The target was a putative pre-16S rRNA nuclease from Candidatus Marinimicrobia, or possibly one domain of it: MDGRILAIDPGGRRVGLALTDPLRIIASPFKTLLINNEDDALKQILQVIVDQEVVEIVVGLPINNRREDSAQTTRVRAFIEKLKSVVTQPVHIIDESYSSVEAERMLHAMGKKVGDDKGALDRLAATVILEQFLAESRR

The starting binder was a 116-residue nanobody: EVKLVESGGGLVQPGGSLRLSCAASGSISRFAFMGWYRQTPGKQRDLVASILSSGSTNYGDSVKGRFTISRDNTKNTVYLQMNSLKPEDTAVYYCYGITRIAHQYWGQGTQVTVSS

Predicted complex (target, then binder):
Amino acid sequence: MDGRILAIDPGGRRVGLALTDPLRIIASPFKTLLINNEDDALKQILQVIVDQEVVEIVVGLPINNRREDSAQTTRVRAFIEKLKSVVTQPVHIIDESYSSVEAERMLHAMGKKVGDDKGALDRLAATVILEQFLAESRR
Amino acid sequence: EVKLVESGGGLVQPGGSLRLSCAASGSISRFAFMGWYRQTPGKQRDLVASILSSGSTNYGDSVKGRFTISRDNTKNTVYLQMNSLKPEDTAVYYCYGITRIAHQYWGQGTQVTVSS
Repeated sequence: MDGRILAIDPGGRRVGLALTDPLRIIASPFKTLLINNEDDALKQILQVIVDQEVVEIVVGLPINNRREDSAQTTRVRAFIEKLKSVVTQPVHIIDESYSSVEAERMLHAMGKKVGDDKGALDRLAATVILEQFLAESRR
Repeated sequence: EVKLVESGGGLVQPGGSLRLSCAASGSISRFAFMGWYRQTPGKQRDLVASILSSGSTNYGDSVKGRFTISRDNTKNTVYLQMNSLKPEDTAVYYCYGITRIAHQYWGQGTQVTVSS
């Protein structure tokens, strides 16, 4: 069977993570990473990959306003290239603009609990990215 | 098991230069990235510079434009060229590496002192 997929919602100081089970049936929120410097995200992701036996990676790319090279988009593209250079697993990209509506609907349903866990939104966004990837892979 | 050994630290005047070396006991091609952190007493280690296996580099904000990281795979050594040194650069400098399977390695550190 195919093994766990890790989804990454890259942000500034917080990076949301979601994982599948080994059989890729369920995508679940996993962890929010707190990032201290440029290396820190890569180090922590490598550790998660090893600990969770990750075999594939999916990263959300924020293409929000049809400008292809916004400052945020540029930073995320650079992060993806660095990530590809340090991992052995395939790295796939998902357009977050399409997933934002679904994430907002889910967050609305959970709005009362978000204030108690500041990282929950990041983990949920990563889960939406992962669900989208799984849906596209079944096509 | 790979060991990392730093050298090249010492005392230097403000505006001066030093070159740090980090020699590995085995092939540095096994590292996903290597680099340098520094630490002053009572503070956490701060990123100075790192170099990924691709050749891409990262720098701490306070050293951009003054420090350059490089590597020589045939000598299994990573270098830090430090120019325009300031008293604020005084610290213990640690070589660091992480493999693609997340094994982390640290050197014992080398003192750099920039006297005002």

The site was mostly helical, with target residues E38, D39, L42, K43, L46, Q47 and V50 on one stretch, K82, S85 and V86 on another, and N37 and T88 in loops. It mixed hydrophobic side chains with charges of both signs. The nanobody met it with all three CDR loops and with framework residues Y37 and L47. Numbering runs sequentially along each chain and follows no antibody scheme. All structures and binding effects here were predicted by computer, and none was measured.

## Trial 1

S53F + R100N + I101Y ranked far worse than the starting design. In CDR2, S53 had hydrogen-bonded to the backbone of target S85. In CDR3, R100 had bonded to the backbone of target S85 and V86, while I101 only grazed target V50. The variant could not be placed reliably, and any of the substitutions could have been responsible.

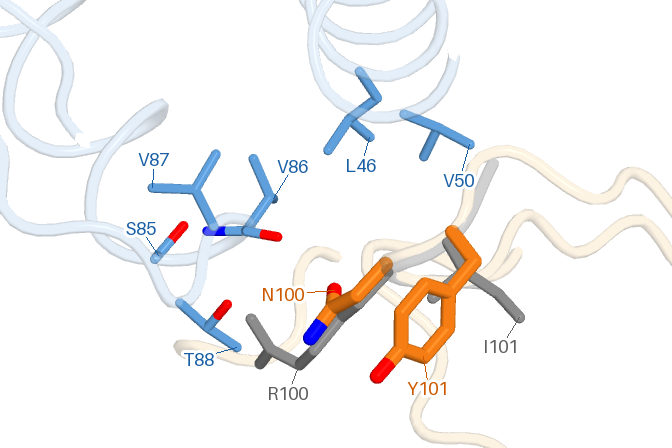
R100N and I101Y near target L46, V50, S85 and V86, with old side chains in gray, new ones in orange and target residues in blue. Dashes in these pictures mark polar contacts in a single prediction; the text counts only contacts that most of the models share.

## Trial 2

R100S alone was predicted to be strongly deleterious, and no dependable binding geometry emerged. Arginine carries several hydrogen-bond donors on a long arm, which suits exposed backbone carbonyls at the end of a helix. Serine was probably too short to reach those of target S85 and V86.

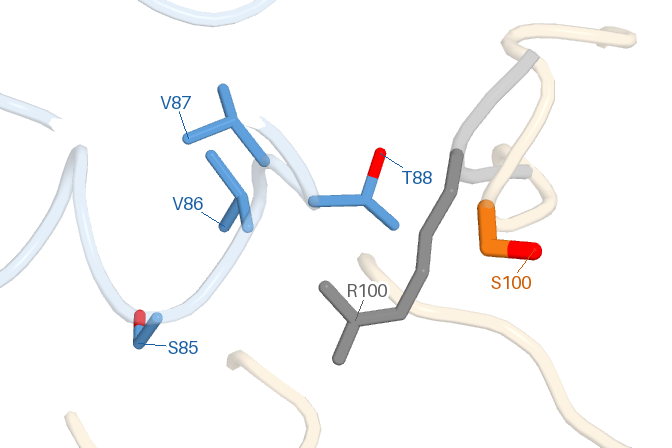
R100S overlaid on the earlier pose, beside target S85, V86, V87 and T88.

## Trial 3

With L52K + S54D + N58H, all in CDR2, the modelled interaction got much weaker. L52 had rested against target K82 and V86, S54 had brushed target S85, and N58 had hydrogen-bonded to K82. The new pose was uncertain. A lysine beside the target's K82 could be repelled, though that effect was not isolated.

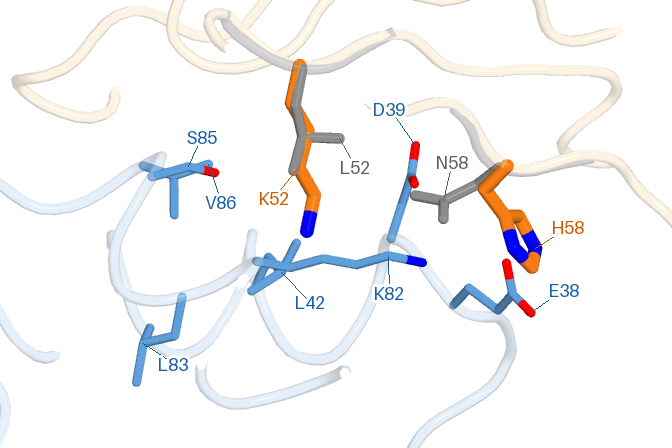
L52K and N58H overlaid on the earlier pose, near target E38, D39, K82 and V86.

## Trial 4

L52S ranked worse. The serine found a hydrogen bond to target S85 but gave up leucine's packing against target K82 and V86. Covering the valine and the lysine's hydrocarbon stem was apparently worth more than the new polar contact.

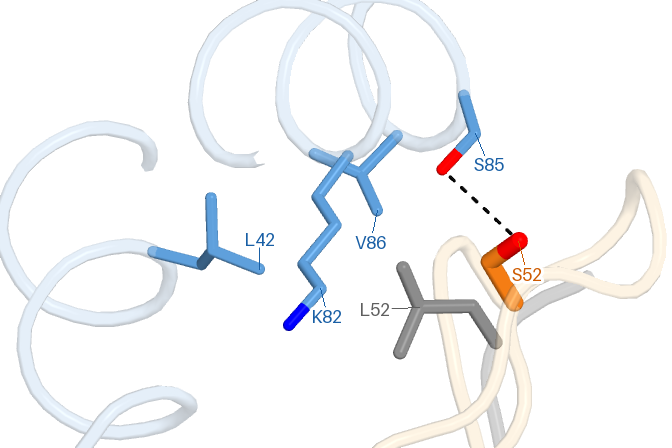
L52S among target L42, K82, S85 and V86.

## Trial 5

R100N, this time by itself, was computed to be highly unfavorable and left the binder without a reliable placement. Asparagine can donate hydrogen bonds, but it lacks the reach and charge that arginine had brought to target S85 and V86. This substitution alone could account for the result of trial 1.

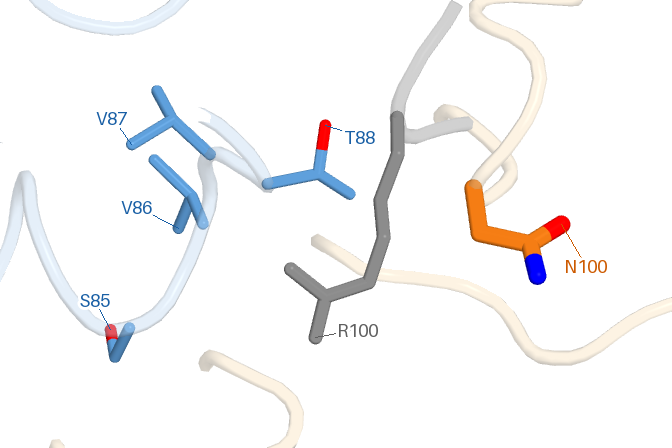
R100N overlaid on the earlier pose, next to target S85, V86, V87 and T88.

## Trial 6

Y59W was predicted to stabilize the complex and was carried forward as the running best. In CDR2, Y59 had made no lasting contact with the target, whereas W59 hydrogen-bonded through its backbone to target E38. The pose shifted, and binder S53 lost its bond to target S85. Since the new bond did not use the tryptophan ring, the benefit may have come indirectly, from how the binder sat.

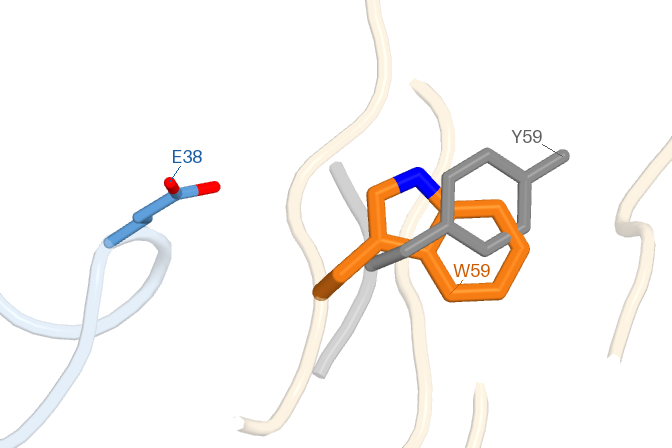
Y59W and target E38.

## Trial 7

W59Y + I101G + A102P ranked far below the running best, with no clear docking position. It undid the previous gain and changed neighboring CDR3 residues: I101, at the edge of target V50, and A102, which had lain against target L46 and Q47. Glycine loosens a backbone and proline constrains it, so the loop may have changed shape.

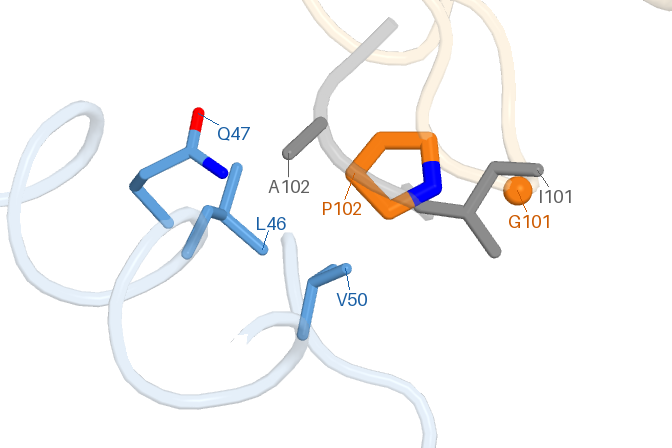
A102P and I101G overlaid on the earlier pose, near target L46, Q47 and V50.

## Trial 8

S54H + R100Q + A102W was predicted to destabilize the complex severely, and its structure was unsettled. S54 had been only lightly in touch with target S85, but R100 had bonded to the backbone of target S85 and V86 and leaned on V86. Losing it was a likely cause. Tryptophan may also have crowded target L46 and Q47, where alanine had fitted.

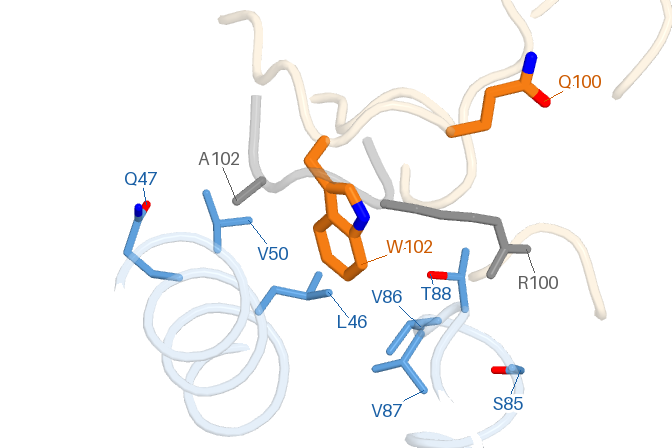
A102W and R100Q overlaid on the earlier pose, near target L46, Q47, S85 and V86.

## Trial 9

S50D made the modelled interaction much weaker. The CDR2 serine had hydrogen-bonded to target D39, and no trustworthy pose remained after the change. Swapping a hydroxyl for a carboxylate probably removed a donor and set two negative charges against each other.

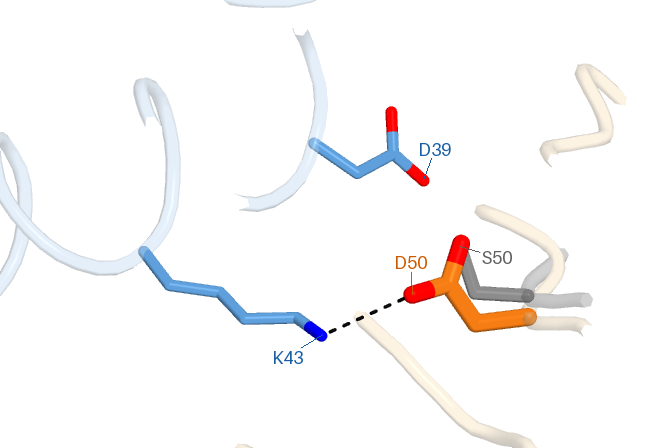
S50D beside target D39 and K43.

## Trial 10

T57V + N58S + R100K ranked far worse, and the pose moved. In CDR2, position 57 went from a backbone hydrogen bond with target K82 to a faint contact. S58 kept asparagine's bond to K82 and its packing on target E38, and added a bond to E38. K100 lost arginine's backbone bonds and only skimmed target L46, S85, V86 and T88. This suggested that positive charge alone was not enough at position 100, although the other substitutions may have contributed.

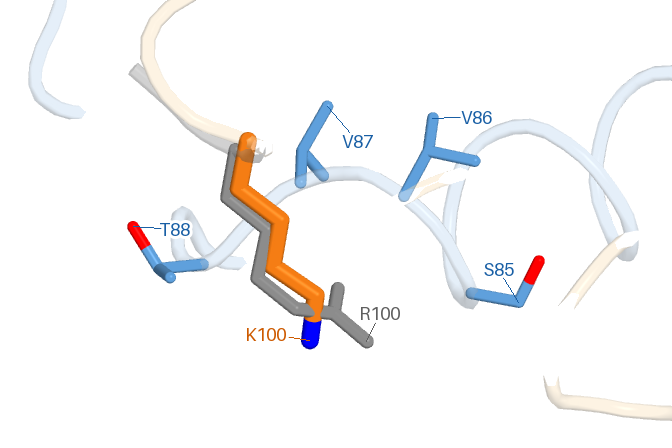
R100K near target S85, V86, V87 and T88.

## Trial 11

A32I was computed to be very unfavorable. In CDR1, A32 had sat against target V86, and the isoleucine variant could not be positioned with confidence. The contact was hydrophobic, but it probably had little room for a larger, branched side chain.

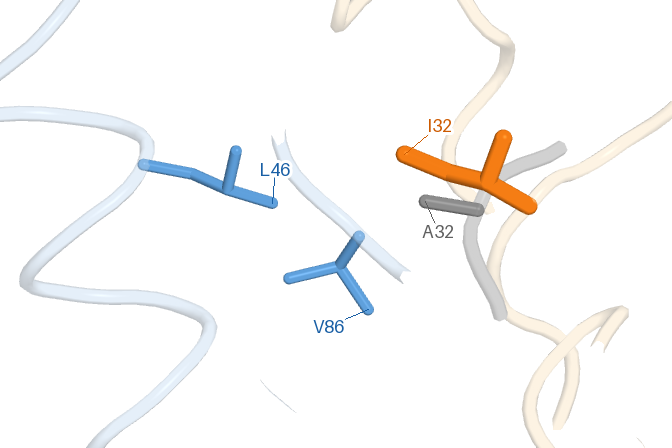
A32I overlaid on the earlier pose, near target L46 and V86.

## Trial 12

S56F + I98L + I101D was predicted to be highly deleterious. S56 in CDR2 had lain against target K82, I98 in CDR3 against target K43, and I101 just within reach of target V50. Extra bulk, altered branching and a new charge arrived together, and with the resulting pose in doubt, the contacts could not single out a cause.

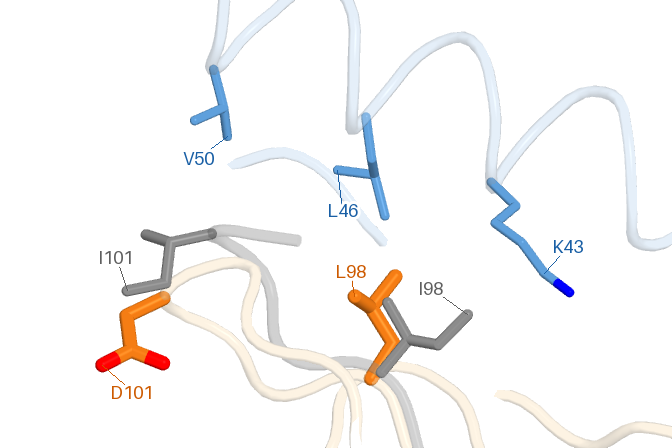
I98L and I101D overlaid on the earlier pose, near target K43, L46 and V50.

## Trial 13

The modelled interaction got far weaker with S50Q + I98L + R100K, and the binder docked differently. Position 50 lost its bond to target D39 and merely grazed target V55. L98 lay against target V50 instead of K43, and K100 made a backbone hydrogen bond with target Q47. Removing the bonds to both D39 and the S85 and V86 backbone may have released the original arrangement.

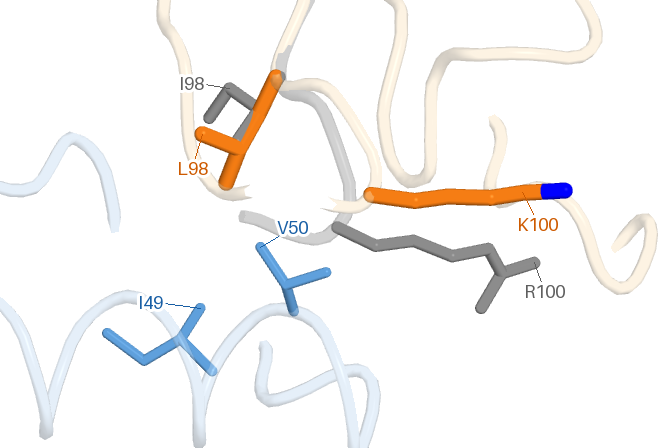
R100K and I98L near target I49 and V50, with the old binder overlaid on the new pose.

## Trial 14

F33E + L52V + S56Y ranked much worse and yielded no convincing placement. F33 in CDR1 had been central, resting on target D39, L42, K43 and V86. Glutamate would strip away that aromatic cover and bring a negative charge close to D39. Shortening L52 and enlarging S56, both beside target K82, may have added to the loss.

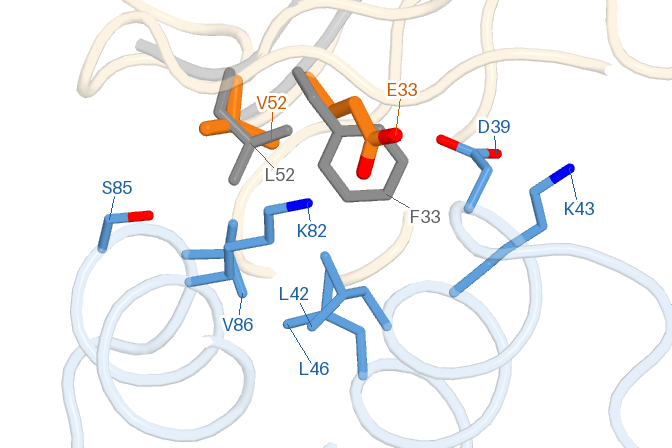
F33E and L52V overlaid on the earlier pose, near target D39, L42, K43, K82 and V86.

## Trial 15

H103G was predicted to destabilize the complex greatly, and the pose shifted. Neither residue at this CDR3 position touched the target consistently, so the contacts did not explain the result. Glycine may have made the loop too flexible.

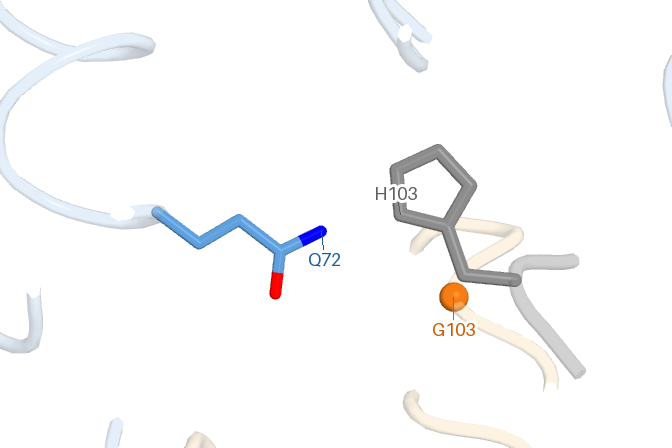
H103G and target Q72, with the old binder overlaid on the new pose.

## Trial 16

S50A + S53G + I98V was computed to be strongly unfavorable, with no well-defined complex. Alanine removed the hydroxyl that had bonded to target D39, glycine removed a light touch on target S85, and valine shortened the side chain lying on target K43. The lost bond was a plausible contributor, though it was not tested alone.

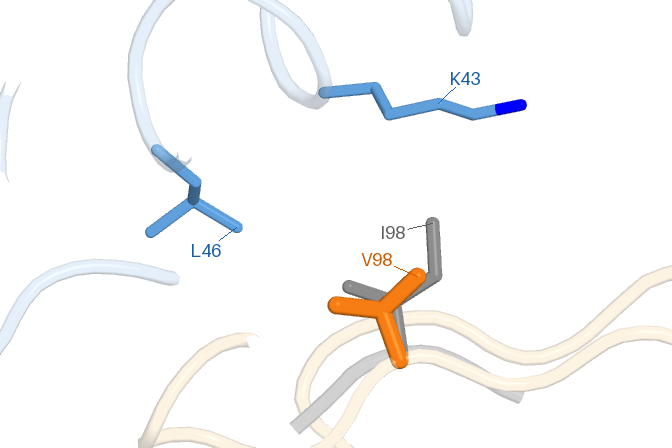
I98V overlaid on the earlier pose, beside target K43 and L46.

## Trial 17

Y96D + I98F + I101Q, all in CDR3, was predicted to be beneficial and became the running best. The pose shifted. Y96 had by then been hydrogen-bonding to target D39, while D96 formed a salt bridge with target K43. F98 kept isoleucine's contact with K43 and also covered target L46, and Q101 stayed at the fringe of target V50. Pairing the lysine's charged tip with an acid while laying a ring along its stem made chemical sense, but no substitution could be credited alone.

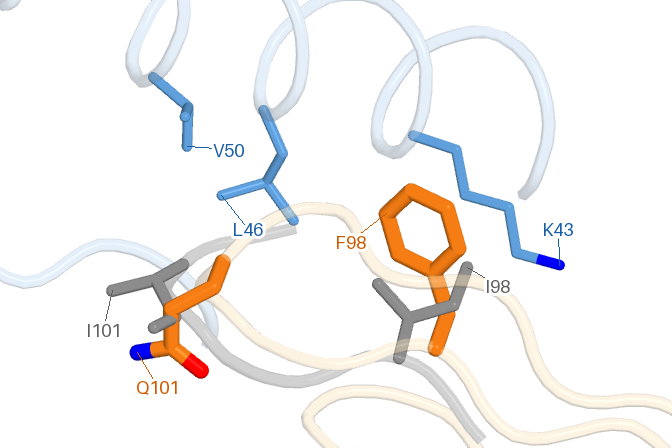
I98F and I101Q near target K43, L46 and V50.

## Trial 18

F33L + S50R + L52R ranked far worse than the running best, and its position on the target was unclear. F33 had spanned target D39, L42, K43, L46 and V86, more than leucine was likely to cover. Arginine at 50 could in principle pair with D39, but may not have fitted serine's space. Arginine at 52 replaced the leucine lying on target K82 and V86, putting like charges close together.

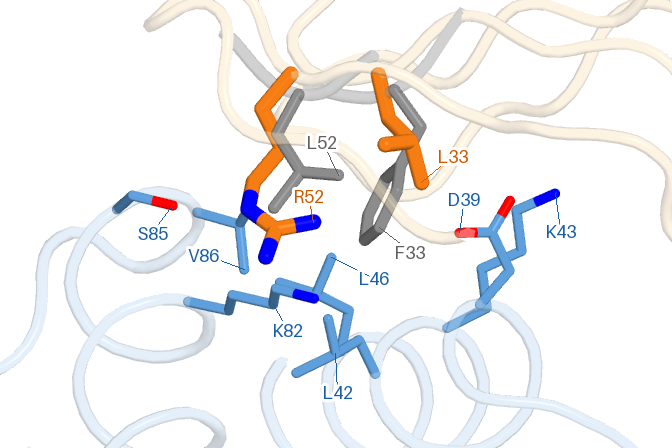
F33L and L52R overlaid on the earlier pose, near target D39, L42, K43, L46, K82 and V86.

## What this target wants

The best design overall came from trial 17 and carried Y59W + Y96D + I98F + I101Q: EVKLVESGGGLVQPGGSLRLSCAASGSISRFAFMGWYRQTPGKQRDLVASILSSGSTNWGDSVKGRFTISRDNTKNTVYLQMNSLKPEDTAVYYCDGFTRQAHQYWGQGTQVTVSS

It ranked far better than the start, with a confidently predicted interface. Binder S53 was again bonded to the backbone of target S85, while the bond from W59 to target E38 was no longer among the main contacts.

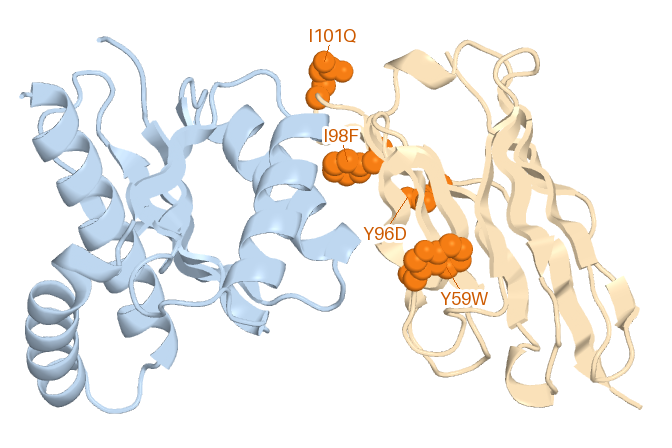
The final complex, with the target in pale blue, the binder in pale orange and side chains that differ from the start as orange spheres.

The predictions favored a hydrophobic center on the binder: aromatic F33 and F98 around target K43 and L46, and L52 and a small A32 against target V86. Around it, they favored arginine at 100 for the backbone of target S85 and V86, and a small hydroxyl at 50 for target D39. In the best model, binder D96 and Y37 engaged target K43, and residues 56 to 58 held target K82. Tryptophan was preferred to tyrosine at 59, probably for indirect reasons. The support for D96 and F98 came only from their joint trial with Q101.

The predictions argued against replacing R100, putting an acid at 50, trading L52 for serine, enlarging A32 to isoleucine or placing glycine at 103. Less directly, they also disfavored losing the ring at 33 or adding positive charge at 52, beside the target's K82.